# Minibinder mutations against a Nioella DUF4087 domain-containing protein

The binder covers a surface of the Nioella DUF4087 domain-containing protein made mostly of loops, where tryptophans, prolines and a methionine lie among accessible backbone groups. All structures and binding outcomes here are computed predictions, not laboratory measurements.

Target sequence: MTRIMLIALVAALPGAAMAETRCGWFTNPTPANVFLDDADGGWTLSAQGRGGVPGFDDAWASEGSPQEWVMMSPAGYGYGCACVEGDFDPVGSQEVREVRRYWHRPLAACAEDPALEERDLVPMWEGE

Starting binder, 81 residues: EHDMEEVYEELREIIEKMKDPQAKQQFKFFLYNLEKQYPDKDDEILVKFIIAALEDFLENYKNDSPEVRKLVKELLEKLKQ

The binder's second helix runs past target Asp57, Trp60 and Trp69, and the following loop reaches target Trp125. Its third helix covers target Pro74, Ala75, Tyr77 and Pro31. Every mutation is in the binder, and each design is made from and compared with the baseline, the best design up to that point.

Design 1. Gln22Ile with Gln37Arg is predicted to impair binding. In the second helix, isoleucine rests against target Phe56 and Trp60 but cannot make glutamine's hydrogen bonds to target Ser46 and Asp57. Arginine adds contact with target Glu68. The lost bonds are a plausible cost, though either mutation could be responsible.

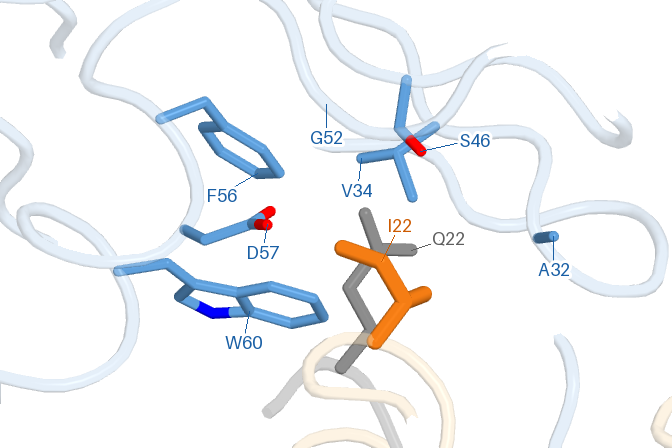
Gln22Ile near target Ser46, Asp57 and Trp60, with the old side chain gray, the new one orange and target residues blue. The close-ups each come from a single predicted structure, whose polar contacts are dashed; the text goes by what most predictions agree on, which may be fewer bonds.

Design 2. Phe29Trp with Tyr38Phe leaves predicted affinity about the same. The larger ring in the second helix keeps target Trp60 and reaches others, including target Phe26, Trp69 and Tyr102. Binder loop residue 38 loses target Pro123, and binder Phe49 loses target Met71. Gains and losses may cancel, and neither mutation is kept.

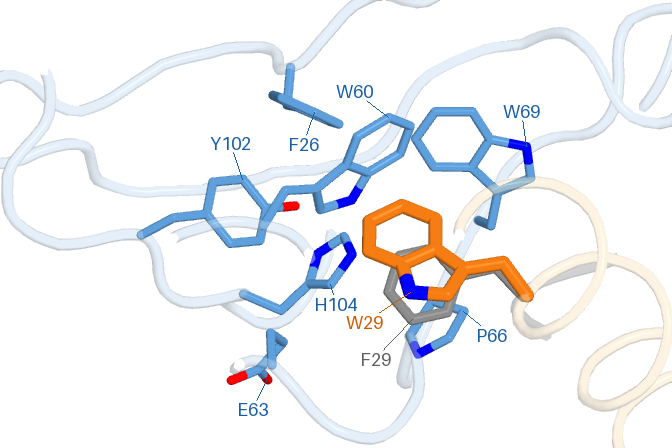
Phe29Trp among target Phe26, Trp60, Trp69 and Tyr102.

Design 3. Asn60Met, in the third helix, is disfavored by the calculation. Both the small amide and the longer, nonpolar methionine lie against target Pro31, so the contacts do not explain the decline.

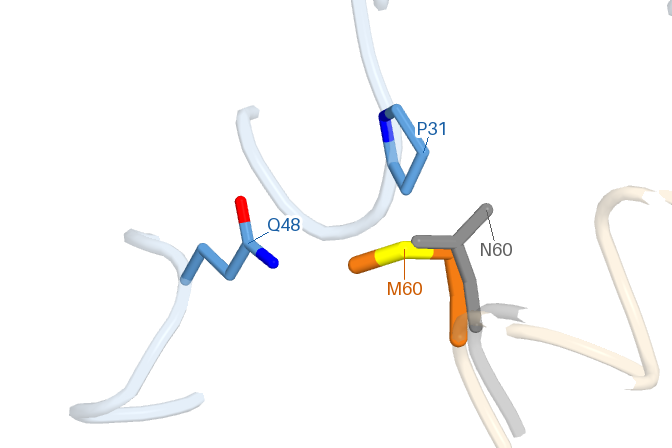
Asn60Met beside target Pro31 and Gln48.

Design 4. With Gln22Leu and Ala52Trp, predicted affinity is lower. Leucine touches target Ala32 and Trp60 but, like isoleucine, gives up the hydrogen bonds to target Ser46 and Asp57, suggesting that this site prefers a polar partner. The bulky tryptophan in the third helix may also contribute, keeping target Pro74 but losing Ala75.

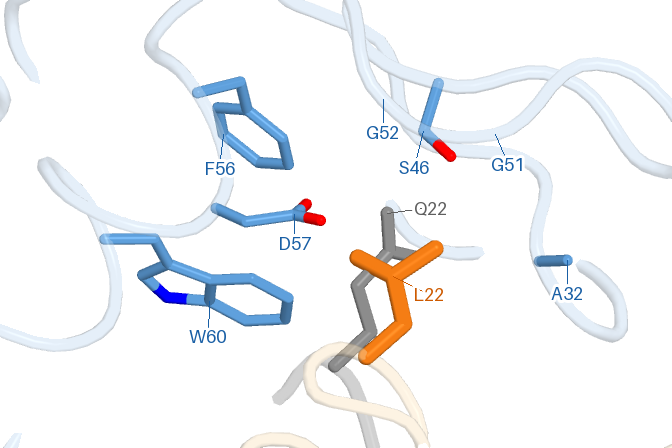
Gln22Leu with target Ala32, Ser46, Asp57 and Trp60.

Design 5. Ala53Leu is about neutral in the calculation and is not kept. Although larger, this third-helix side chain only grazes target Ala75, where alanine sat snugly. Changes elsewhere may offset one another: binder Gln26 gains a hydrogen bond to the target Ala75 backbone, for example, while binder Phe49 loses target Met71.

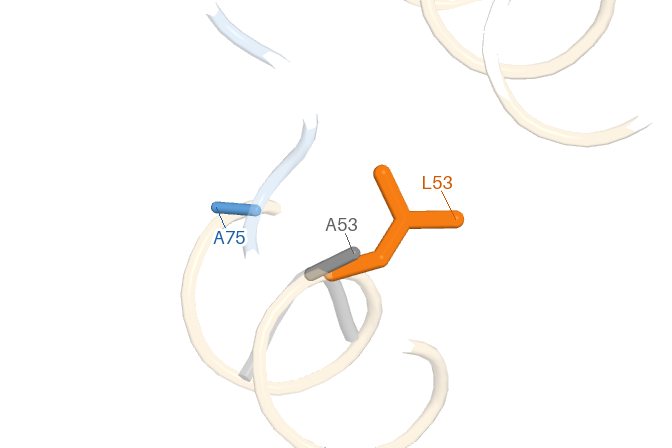
Ala53Leu next to target Ala75.

Design 6. Asn33Trp with Gln37Lys is predicted to destabilize the complex severely. In the baseline's second helix, Asn33 lies against target Trp69, and Gln37 only brushes that loop. The mutant cannot be placed reliably, so its contacts are unknown. Crowding by tryptophan is possible, but the two effects cannot be separated.

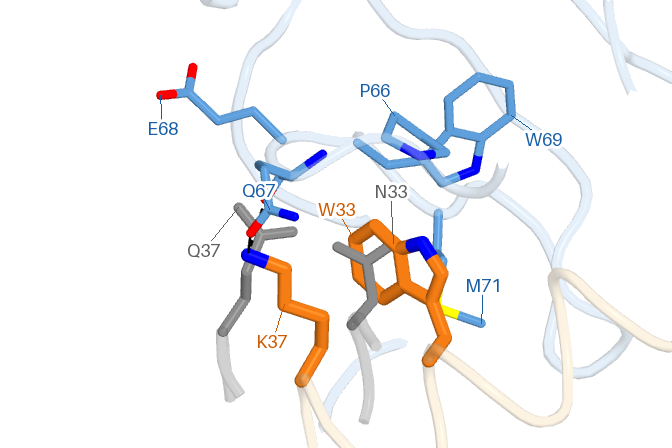
Asn33Trp and Gln37Lys near target Gln67, Glu68 and Trp69.

Design 7. The calculation disfavors Gln25Ile with Phe29Leu. Isoleucine, in the second helix, touches target Asp57, Trp60 and Ala61 but loses glutamine's hydrogen bonds to the backbone of target Trp60 and Glu63. Leucine trades target Trp60 and Gln67 for Trp69. The new nonpolar contacts apparently do not repay these losses.

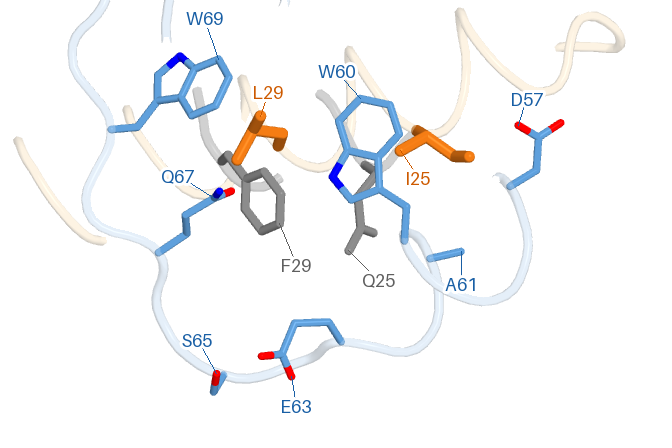
Gln25Ile and Phe29Leu with target Trp60, Ala61, Glu63 and Trp69.

Design 8. For Gln25Tyr with Ala53Val, predicted affinity is far lower. No dependable binding arrangement emerges. Both side chains grow, one replacing a hydrogen-bonding amide beside target Trp60 and the other a methyl group against target Ala75, so poor fit at either site is conceivable.

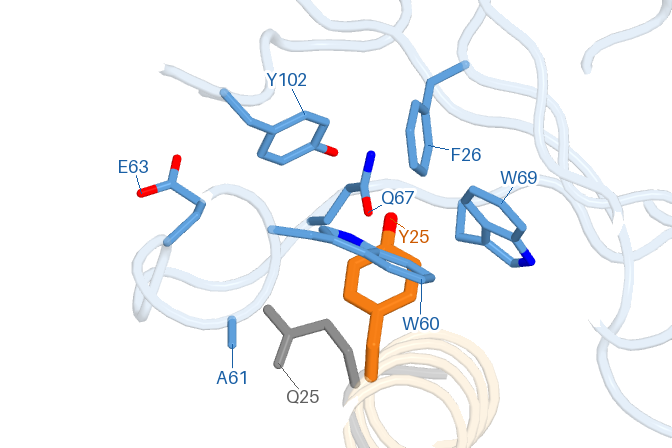
Gln25Tyr laid onto the baseline's pose, near target Trp60, Ala61 and Glu63.

Design 9. Gln25Arg with Phe49Val is predicted to impair binding greatly. The binder's position becomes uncertain. In the baseline, Phe49 of the third helix spans target Met71, Pro74 and Trp125, a nonpolar patch that valine is probably too short to cover. Replacing the backbone-binding Gln25 with a long, charged residue may also hurt.

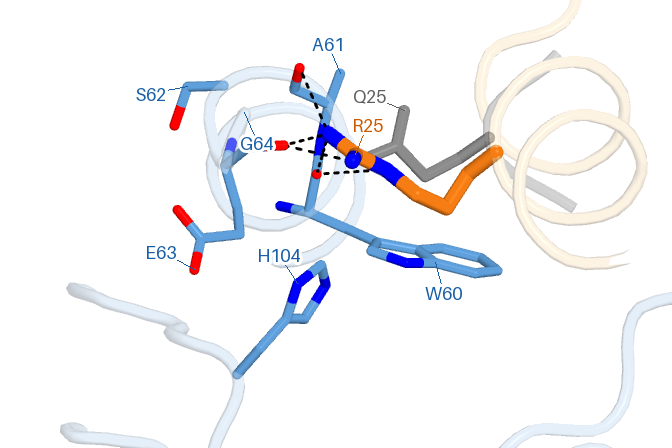
Gln25Arg near target Trp60, Ala61 and Glu63.

Design 10. Phe29Gln is predicted to improve binding and joins the baseline. Phenylalanine leaned on target Trp60 and Gln67, whereas glutamine lies against target Gln67 and Trp69 and hydrogen-bonds to the Gln67 backbone. That bond, made by none of phenylalanine, tryptophan or leucine here, probably explains the gain.

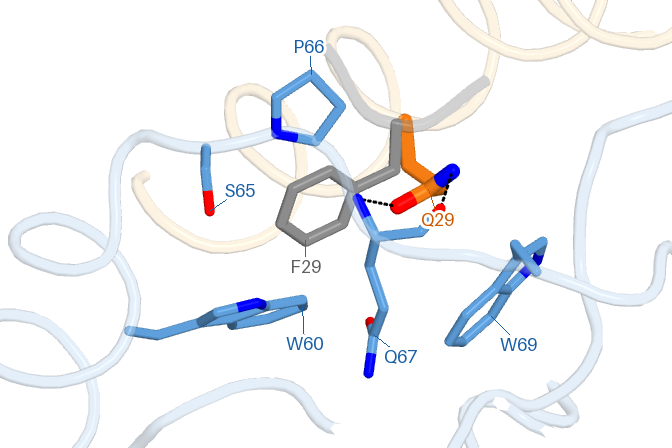
Phe29Gln with target Trp60, Gln67 and Trp69.

Design 11. With Gln26His, in the second helix, predicted affinity is higher, and the mutation is carried forward. Histidine keeps glutamine's contact with target Tyr77, adds Gly76 and hydrogen-bonds to the target Ala75 backbone. A flat, polar ring seems to suit this loop, whose small residues leave the backbone accessible. Binder Tyr38 also gains a hydrogen bond to the target Trp69 backbone.

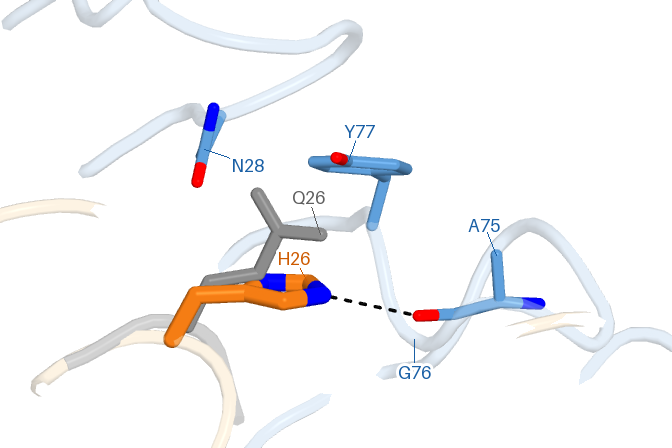
Gln26His beside target Ala75, Gly76 and Tyr77.

Design 12. Pro39Ala makes little difference to predicted binding, so the baseline stands. Neither residue at this loop position touches the target consistently. Binder Lys41 loses its packing against target Trp125 at no evident cost.

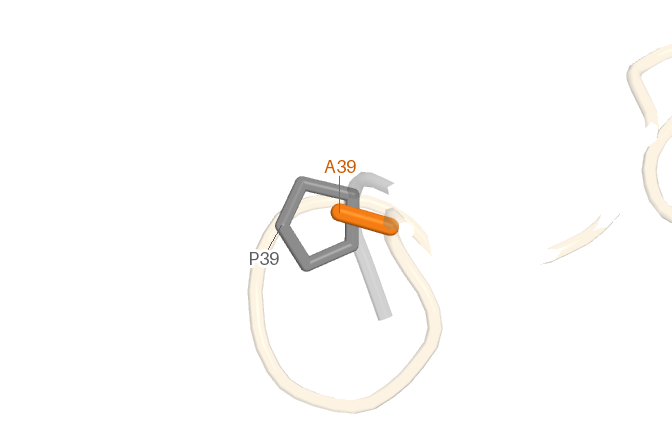
Pro39Ala, with no target residue close enough to be drawn.

Design 13. Phe49Pro with Asp56Ala is strongly disfavored by the calculation. The modelled complex is too uncertain to show new contacts. The third helix gives up both the ring that covered target Met71, Pro74 and Trp125 and the carboxylate that hydrogen-bonded to target Tyr77. Proline may also distort the helix.

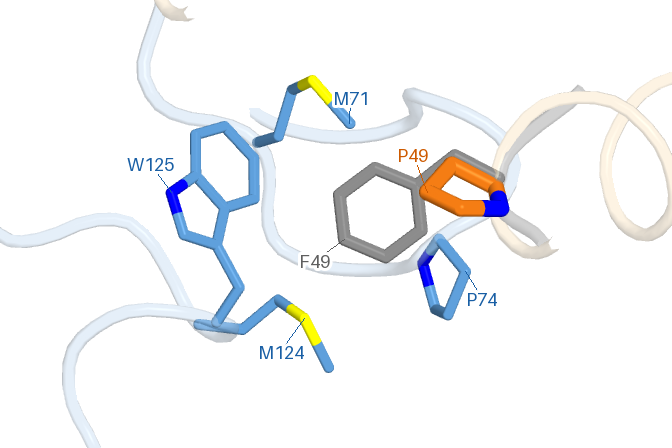
Phe49Pro laid onto the baseline's pose, near target Met71, Pro74 and Trp125.

Design 14. Phe30Tyr leaves predicted affinity essentially unchanged and is not adopted. This second-helix ring still covers target Met71, Ala75 and Gly76, and its new hydroxyl bonds to the target Pro74 backbone. The bond may only repay the cost of taking the hydroxyl out of water.

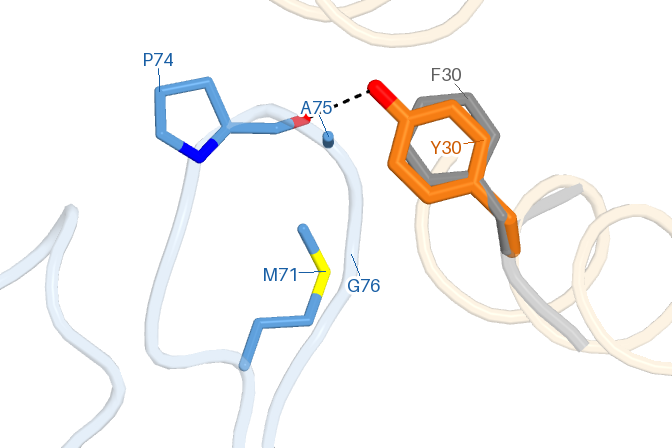
Phe30Tyr with target Met71, Pro74, Ala75 and Gly76.

Design 15. Lys28Ile with Lys41Leu is predicted to stabilize the complex, and both enter the baseline. In the binder's loop, leucine keeps contact with target Trp125 but forfeits lysine's salt bridge to target Glu126. Position 28, in the second helix, has no consistent target contact before or after. Elsewhere, binder Tyr61 gains target Pro31 and a hydrogen bond to the Ala32 backbone, while binder Gln25 loses its bond to the target Trp60 backbone. Leucine may suit the tryptophan better, but an indirect effect of isoleucine is also possible.

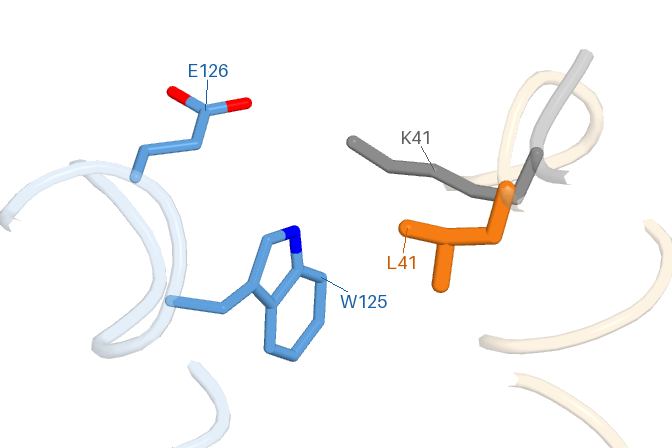
Lys41Leu beside target Trp125 and Glu126.

Design 16. With Gln29His, predicted affinity is much lower. Histidine touches target Trp60 and still hydrogen-bonds to target Gln67, but no longer to its backbone, and it leaves target Trp69. Binder Asn33 and Tyr38 both lose target Met71. The rigid ring seems unable to reproduce glutamine's fit along this loop.

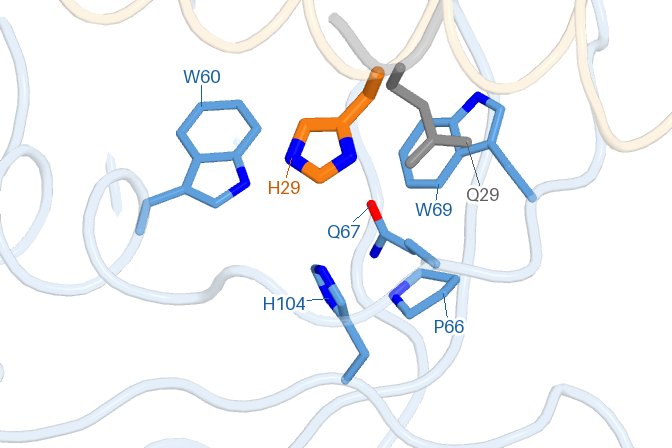
Gln29His among target Trp60, Gln67 and Trp69.

Design 17. Gln37Arg alone is predicted to destabilize the complex. Binder Gln37 by now hydrogen-bonds to the target Gln67 backbone. Arginine bonds instead to the backbone of target Trp69 and lies against Glu68. Binder Gln29 loses its hold on target Gln67, and binder Asn33 loses target Trp69, so the longer side chain appears to unsettle its neighbors.

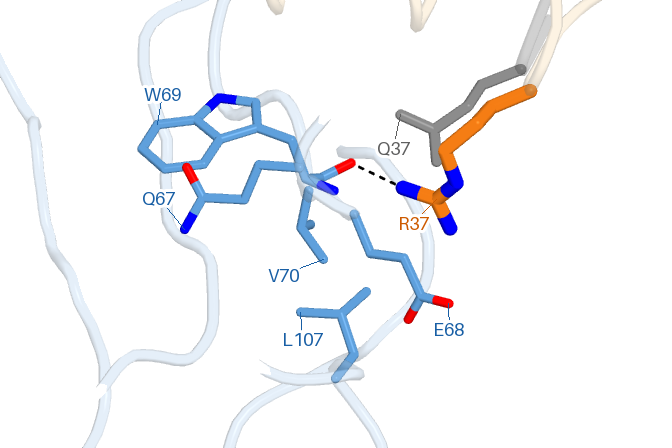
Gln37Arg near target Gln67, Glu68 and Trp69.

Design 18. The calculation strongly disfavors Tyr38Phe with Asn60Asp. Without its hydroxyl, binder residue 38 loses the hydrogen bond to the target Trp69 backbone, and it also leaves target Trp125. Aspartate stays against target Pro31 but adds a charge, and binder Tyr61 loses its bond to target Ala32. Tyr38Phe was part of a neutral pair in design 2, before the Trp69 bond formed, so the cost may lie in losing that bond, in the aspartate or in both.

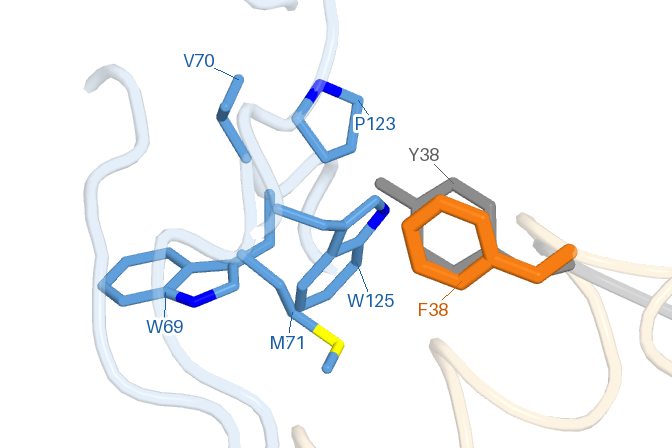
Tyr38Phe with target Trp69, Met71, Pro123 and Trp125.

Design 19. Gln29Phe with Gln37Arg is predicted to impair binding. Phenylalanine returns to target Trp60 and Gln67, while arginine again engages target Glu68 and the Trp69 backbone. Both hydrogen bonds to the target Gln67 backbone disappear, a likely cost, although binder Gln25 regains its bond to target Trp60. Arginine alone is already disfavored, so phenylalanine's share is unclear.

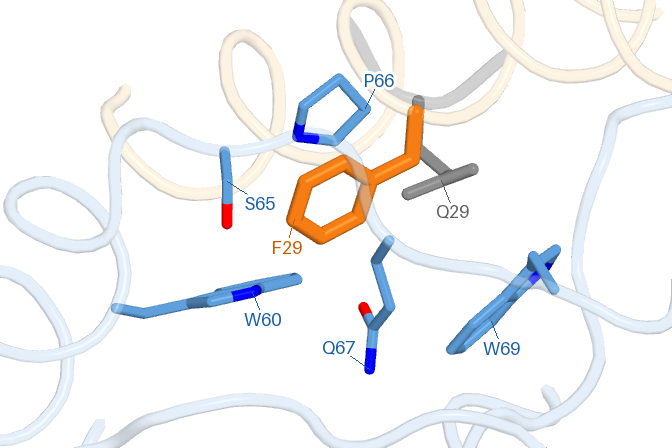
Gln29Phe near target Trp60, Gln67 and Trp69.

The best overall is design 15, which carries Gln26His, Lys28Ile, Phe29Gln and Lys41Leu. Its predicted affinity is far higher than the starting binder's, and its interface is modelled with confidence.

Final sequence: EHDMEEVYEELREIIEKMKDPQAKQHFIQFLYNLEKQYPDLDDEILVKFIIAALEDFLENYKNDSPEVRKLVKELLEKLKQ

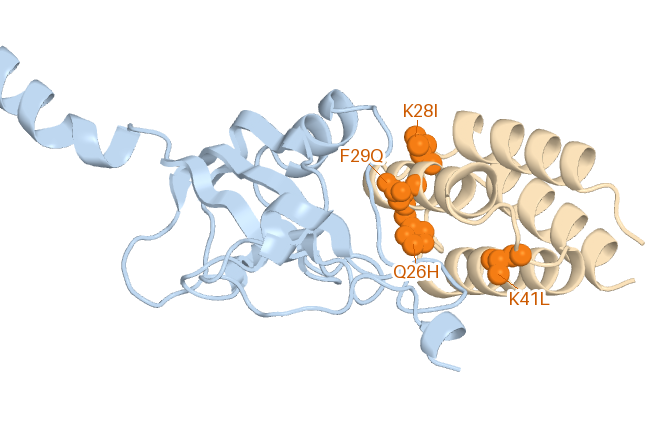
The final complex, with the target pale blue, the binder pale orange and side chains that differ from the start as orange spheres.

Against this target, the predictions favor polar side chains that fit the backbone of its loops. The clearest cases are binder Gln29 at target Gln67 and binder His26 at target Ala75, each supported by a single mutation. Binder Gln37, Tyr38 and Tyr61 make similar bonds to target Gln67, Trp69 and Ala32, respectively. An extra bond does not always pay, as Phe30Tyr shows.

On the less certain evidence of paired mutations, the predictions also favor binder Gln22 facing target Ser46 and Asp57, binder Gln25 and Asn33 beside target Trp60 and Trp69, and nonpolar cover for target Trp125 from binder Phe49 and Leu41.

In the binder, they disfavor histidine or phenylalanine at 29, arginine at 37 and methionine at 60, along with combinations that put an aliphatic residue at 22, replace Gln25, put tryptophan at 33 or remove the ring at 49.